# Mutating a helical minibinder against Corallincola LptA

The site on LptA, a lipopolysaccharide export protein from Corallincola, posed a problem of mixed chemistry. Aliphatic and aromatic side chains, many on β-strands, lay among glutamines and acidic residues. A helical binder had to cover the greasy surface while leaving those polar groups access to a partner or to water.

Target sequence: MNLKNRFTFSLVGLLLTTSASLSAVESDFNKEVRVDAKRQSIDIQKGIISFFDDVTVNQGTLQIFADTLQVEQSAGAGKEVLIAVGKPAKFSQVLESGQKMHAEAAEIRYRLADNTIQLTGAAVLTQQDSVVKGETIHYDIAKQKMVAESGTDKDDRVTTIFLPEQLQQQLGESKE

Starting binder, 67 residues: SEEEEAEELIEELIEEIEAKEKKLERMMEEAAENGGSDEEIAAIMDVIQEIAMLRLRLVLAKLQQPQ

All structures and effects here were computed by a predictive model, and real binding may differ.

The binder's second helix lay along the target's strands, while its first helix met target Ser27, Phe29 and Glu96. Each variant was made from, and compared with, the best design so far, called the reference.

## 1. p.Leu9Phe/p.Leu56Tyr

Binder Leu9 packed against target Phe29, and binder Leu56 against target Val71. The predicted effect of the two mutations was strongly unfavorable for binding.

The variant had no reliable pose, so its contacts could not be read. Both mutations put a rigid ring in place of a leucine, and tyrosine also brought a hydroxyl toward a hydrocarbon surface. Crowding was a plausible cause, though either position could have been responsible.

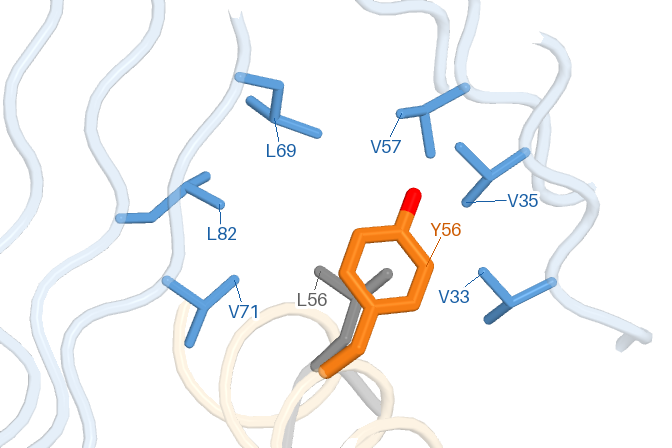
The p.Leu56Tyr mutation laid onto the starting pose near target Val33, Val57, Val71 and Leu82, with the old side chain gray, the new one orange and target residues blue. These views use one predicted model apiece and draw its polar contacts as dashes; a bond that most other predictions lack is treated as absent in the text.

## 2. p.Ala6Asn/p.Leu58Thr

Binder Ala6 rested on target Phe29, while binder Leu58 grazed target Gly78, Glu80 and Leu112. Applied together, these mutations yielded a looser predicted binder.

Asn6 still met Phe29, but the shorter Thr58 brushed only Leu112. An amide beside an aromatic ring, or less hydrocarbon at position 58, may have been costly. Both new residues also favor helices less than those they replaced.

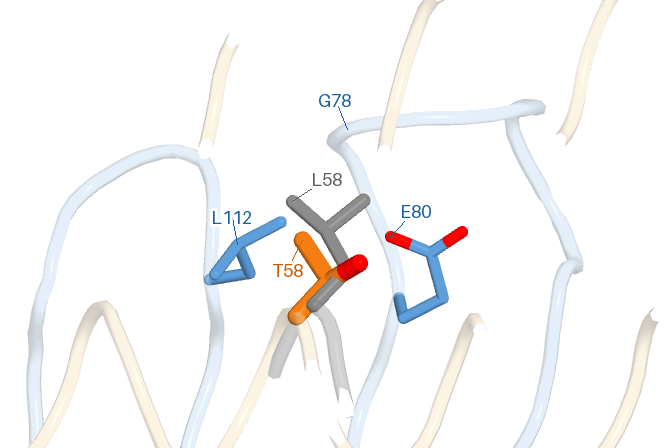
The p.Leu58Thr mutation with target Gly78, Glu80 and Leu112.

## 3. p.Gln49His

Binder Gln49 formed a hydrogen bond with target Gln40. With histidine there, the modelled complex seemed about as tightly bound, and the starting design remained the reference.

His49 kept the hydrogen bond and added packing against target Ile42. The imidazole apparently substituted for the amide, but the extra contact brought no evident gain.

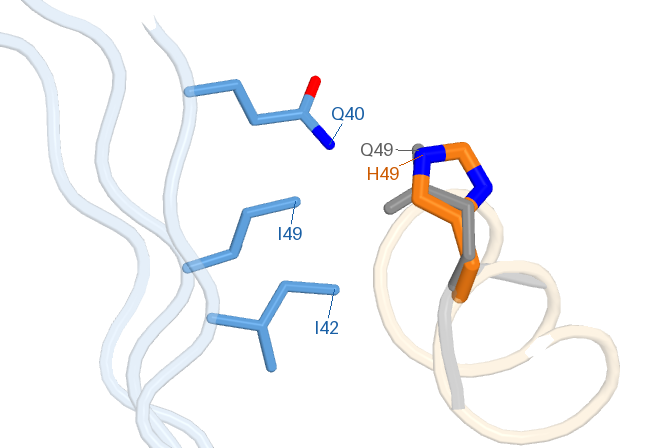
The p.Gln49His mutation beside target Gln40, Ile42 and Ile49.

## 4. p.Ile48Ala

Binder Ile48, in the second helix, packed against target Ile42 and Ile44. There was reason to expect that alanine made binding stronger, and this variant became the reference.

Ala48 retained only the Ile44 contact, but other binder residues engaged: Ile17 with target Ala77, Met28 with target Ile44, and Gln49 with target Ile42. The branched isoleucine had probably acted as a spacer, so trimming it let both helices settle against the target.

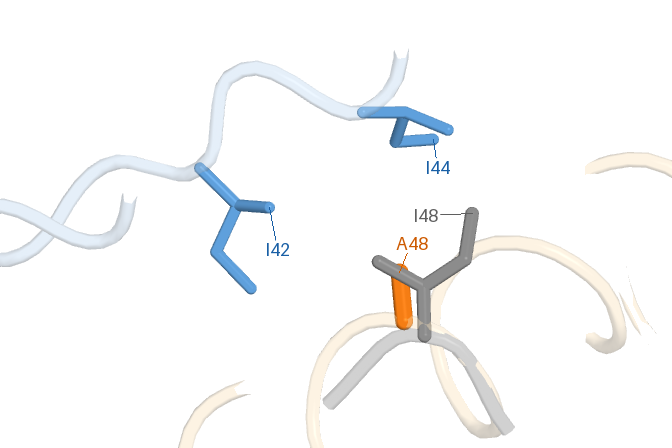
The p.Ile48Ala mutation facing target Ile42 and Ile44.

## 5. p.Glu2Leu

Binder Glu2 hydrogen-bonded to target Ser27 and sat near the like charge of target Glu96. The computed effect of leucine was roughly neutral for binding, and it was not kept.

Leu2 only skimmed target Ser27, Phe29 and Glu96. Losing the hydrogen bond may have offset relief from repulsion, or this end of the helix may have contributed little.

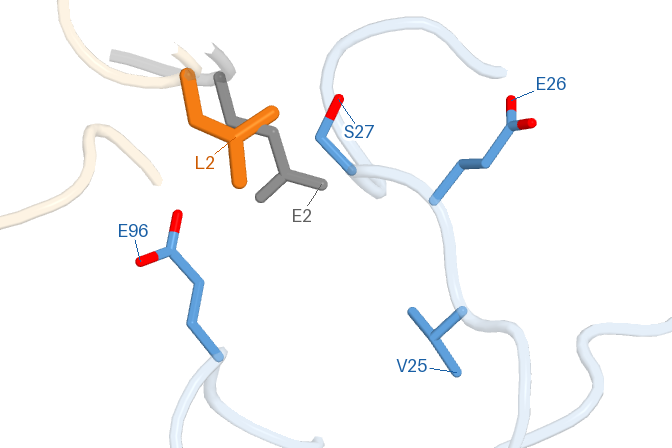
The p.Glu2Leu mutation near target Val25, Glu26, Ser27 and Glu96.

## 6. p.Ala6Ile

The methyl group of binder Ala6 lay against target Phe29. Isoleucine in its place yielded a binder predicted to be about equivalent to the reference, which stayed unchanged.

Ile6 also packed on Phe29. Binder Gln64 gained a hydrogen bond to that residue's backbone, while binder Pro66 lost its packing on target Glu96. Position 6 seemed to have room for more hydrocarbon without rewarding it.

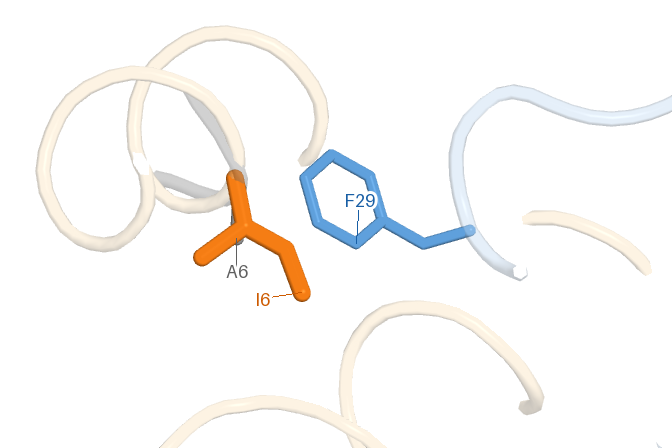
The p.Ala6Ile mutation against target Phe29.

## 7. p.Glu5Asp/p.Ala48Pro

Binder Glu5 leaned on target Phe29, and binder Ala48 on target Ile44. With these mutations, the modelled complex seemed much more loosely bound.

Asp5 still touched Phe29, and Pro48 reached target Ile42 as well as Ile44. However, binder Met28 lost Ile44 and binder Gln49 lost Ile42. Proline lacks the backbone NH that a helix needs, making distortion of the second helix a likely cause, although a contribution from Asp5 could not be excluded.

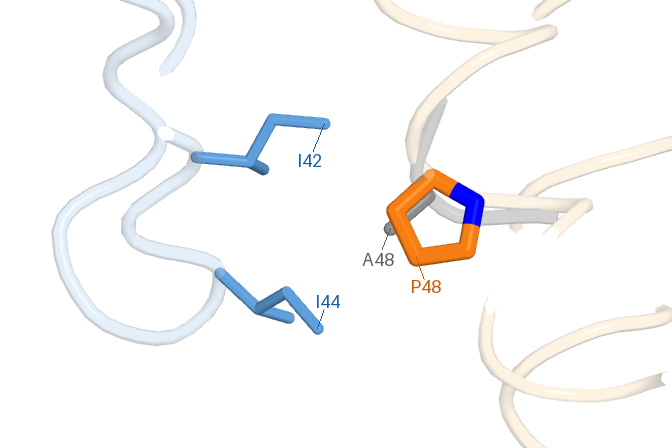
The p.Ala48Pro mutation beside target Ile42 and Ile44.

## 8. p.Gln49His/p.Arg57His/p.Pro66Asn

Binder Gln49 met target Gln40 and Ile42, binder Arg57 lightly touched target Phe29, Asn30 and Val33, and binder Pro66 packed on target Glu96. These mutations were expected to make binding neither stronger nor weaker, and the reference stood.

His49 preserved the glutamine's contacts. His57 packed on Val33 and hydrogen-bonded to the Phe29 backbone, as did binder Gln64. In the tail, binder Asn66 met target Ile141, and binder Gln67 met target Leu95. The added contacts did not explain the unchanged outcome.

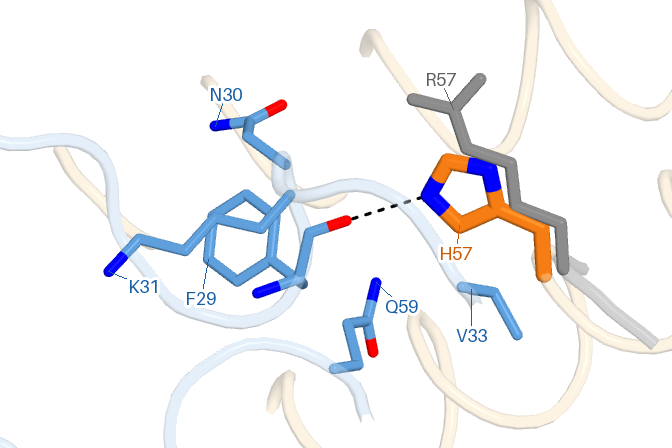
The p.Arg57His mutation near target Phe29, Asn30, Lys31, Val33 and Gln59.

## 9. p.Leu9Gln/p.Gln49Arg/p.Leu63Asn

Binder Leu9 covered target Phe29, and binder Gln49 engaged target Gln40 and Ile42. Binder Leu63 nestled among target Phe91, Tyr110 and Ile117, with a backbone hydrogen bond to Tyr110. The predicted effect of the three mutations was severely unfavorable for binding.

No trustworthy pose emerged. Burying an amide where Leu63 had been would cost hydration with little in return, so Asn63 was a natural suspect. Yet Gln9 also removed a hydrophobic contact and Arg49 added charge and length, and none was tested alone.

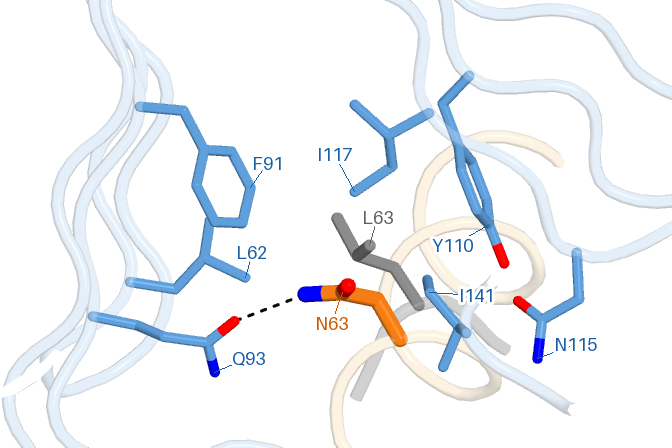
The p.Leu63Asn mutation with target Leu62, Phe91, Tyr110, Ile117 and Ile141.

## 10. p.Gln49His

In the Ala48 background, binder Gln49 both hydrogen-bonded to target Gln40 and packed on target Ile42. Histidine, applied alone, yielded a predicted binder on a par with the reference and was not adopted.

His49 made the same contacts. As in variant 3, either neutral polar side chain seemed to serve here.

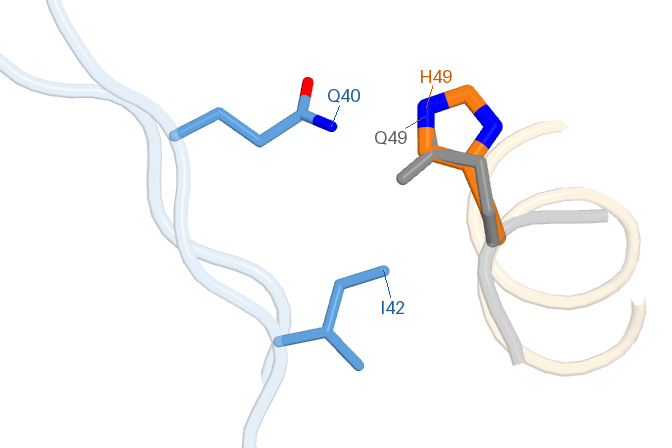
The p.Gln49His mutation next to target Gln40 and Ile42.

## 11. p.Glu21Asp

Binder Glu21, in the first helix, was only just in contact with target Gln73. With aspartate, the modelled complex seemed about as tightly bound, leaving the reference in place.

Asp21 kept the charge and the glancing contact. Side-chain length probably mattered little this far toward the edge of the interface.

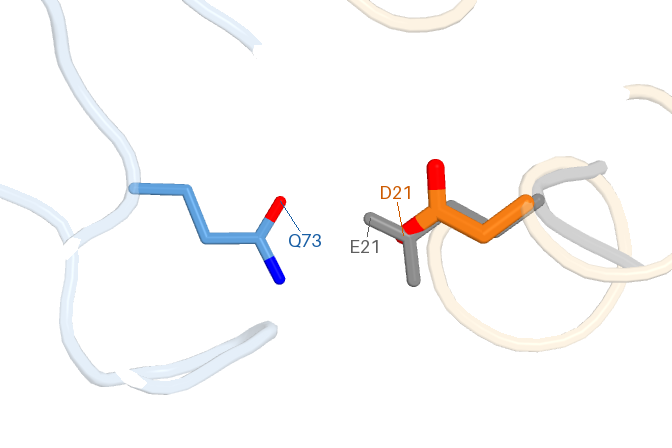
The p.Glu21Asp mutation near target Gln73.

## 12. p.Ile14Lys/p.Glu18Arg/p.Ala48Ile

Binder Ile14 brushed target Ala77 and Gly78, binder Glu18 brushed Ala77, and binder Ala48 packed on target Ile44. There was reason to expect weaker binding from this combination.

Neither Lys14 nor Arg18 held a steady target contact. Ile48 regained target Ile42, but binder Ile17 lost Ala77 and binder Met28 lost Ile44. This largely reversed variant 4 and supported the spacer explanation, though the new positive charges may also have contributed.

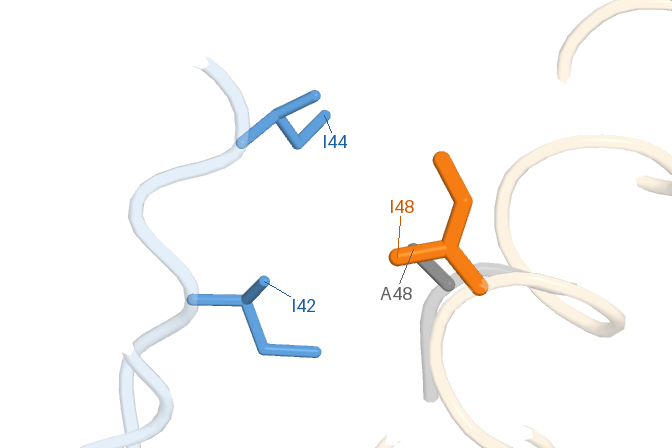
The p.Ala48Ile mutation facing target Ile42 and Ile44.

## 13. p.Gln49His/p.Ala52Gly

Binder Gln49 contacted target Gln40 and Ile42, and binder Ala52, one helical turn along, pressed on target Ile49. The computed effect of the pair was favorable for binding, and both mutations entered the reference.

His49 kept the existing contacts, while Gly52 scarcely touched Ile49. Binder Arg55 now packed on target Gly47 and hydrogen-bonded to its backbone. Since His49 alone had been neutral on the same reference, the gain pointed to glycine, alone or in concert with histidine. Removing the methyl probably allowed a closer approach that outweighed glycine's usual cost to a helix.

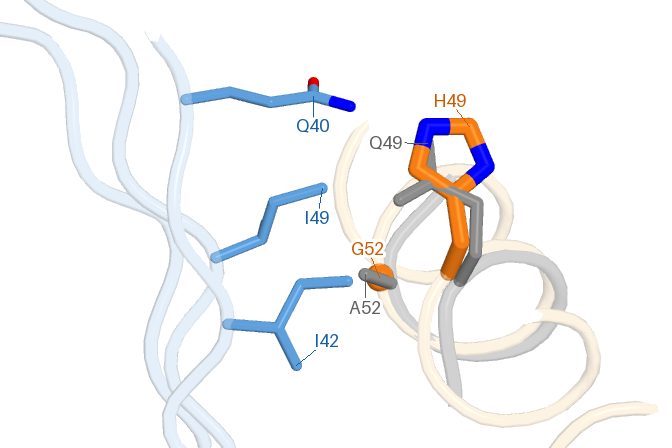
The p.Gln49His/p.Ala52Gly mutations with target Gln40, Ile42 and Ile49.

## 14. p.Glu18Lys/p.Pro66Met

Binder Glu18 now packed on target Ala77, while binder Pro66 grazed target Phe29 and Glu96. Applied to this reference, the mutations yielded a looser predicted binder.

Lys18 stayed on Ala77, and Met66 reached target Asn115, Ile141 and Ala142. Binder Gln64 gained a hydrogen bond to the Phe29 backbone but lost both its packing and its hydrogen bond with target Gln93, and binder Gln67 left Ile141. The rearranged tail may have given up more than it gained, although the charge reversal at position 18 was another candidate.

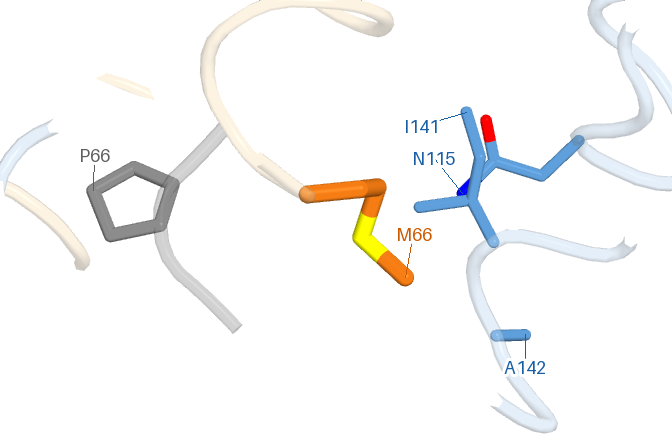
The p.Pro66Met mutation near target Asn115, Ile141 and Ala142, with the old binder laid onto the new pose.

## 15. p.Glu18Ile/p.Glu21Gly/p.Arg55Asp

Binder Glu18 lay on target Ala77, and binder Glu21 skimmed target Gln73. Binder Arg55 packed against target Gly47, Gln73 and Glu80, with hydrogen bonds to the Gly47 backbone and Gln73 and a salt bridge to Glu80. With all three replaced, the modelled complex seemed more tightly bound, and this variant became the reference.

Ile18 packed on Ala77, and Gly21 had no steady target contact. Asp55 still hydrogen-bonded to Gln73 and packed on Gln73 and Glu80, but lost Gly47 and traded the salt bridge for like-charge proximity. These contacts did not readily explain the gain. A nonpolar partner for Ala77, or less bulk around Gln73, may have helped, but no single mutation could be credited.

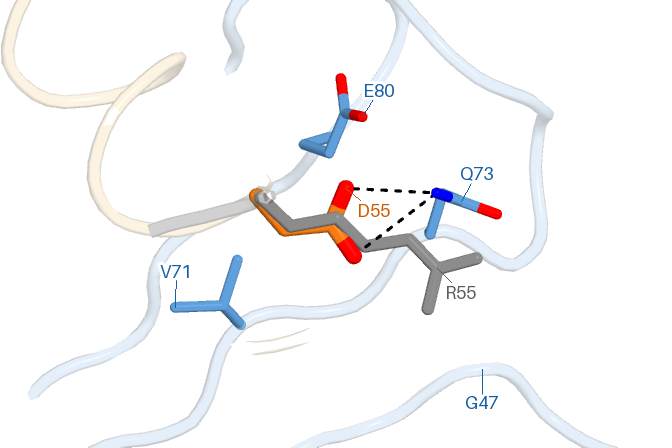
The p.Arg55Asp mutation among target Gly47, Val71, Gln73 and Glu80.

## 16. p.Gly52Ser

Binder Gly52 made only faint contact with target Ile49. Serine was expected to make binding weaker, so the reference was retained.

Ser52 packed on Ile49, as alanine once had. Both had fared less well than glycine, suggesting that even a small side chain obstructed the fit. A hydroxyl against isoleucine may have added a desolvation cost.

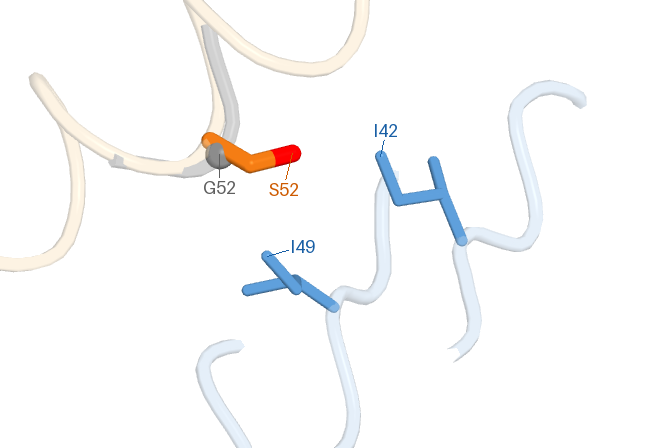
The p.Gly52Ser mutation beside target Ile42 and Ile49.

## The final design

Variant 15 was the best overall, carrying p.Glu18Ile/p.Glu21Gly/p.Ile48Ala/p.Gln49His/p.Ala52Gly/p.Arg55Asp. It was predicted to bind far better than the starting design, with a confidently modelled interface.

Final binder: SEEEEAEELIEELIEEIIAKGKKLERMMEEAAENGGSDEEIAAIMDVAHEIGMLDLRLVLAKLQQPQ

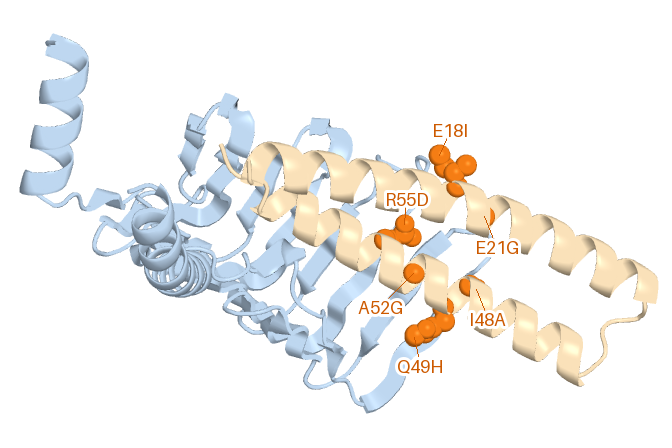
The whole final complex, with the target pale blue, the binder pale orange and side chains that differ from the start shown as orange spheres.

## What the predictions favored at this site

The predictions favored an aliphatic face on the second helix. Binder Leu56 met target Val33 and Val71, binder Val59 met target Leu82 and Tyr110, binder Leu60 met target Val33 and Leu62, and binder Leu63 met target Phe91, Tyr110 and Ile117. On the first helix, Leu9 covered target Phe29. Combinations placing rings at positions 9 and 56, or amides at 9 and 63, lost a reliable pose.

The clearest preference was for little bulk opposite target Ile42, Ile44 and Ile49. Alanine at binder position 48 and glycine at 52 apparently let neighbors such as Met28, Met45 and Met53 do the packing.

Hydrogen-bonding side chains suited the target's glutamines: binder Gln49 or His49 for Gln40, binder Asp55 or Arg55 for Gln73, and binder Gln64 for Gln59 and Gln93. The salt bridge to target Glu80 appeared dispensable, at least alongside Ile18 and Gly21.

On evidence from combined mutations, the predictions also argued against proline at binder position 48, threonine at 58, and positive charge near target Ala77. Added contacts were an unreliable guide, and overall the model favored side chains that let the helices sit close while preserving the hydrophobic core of the interface.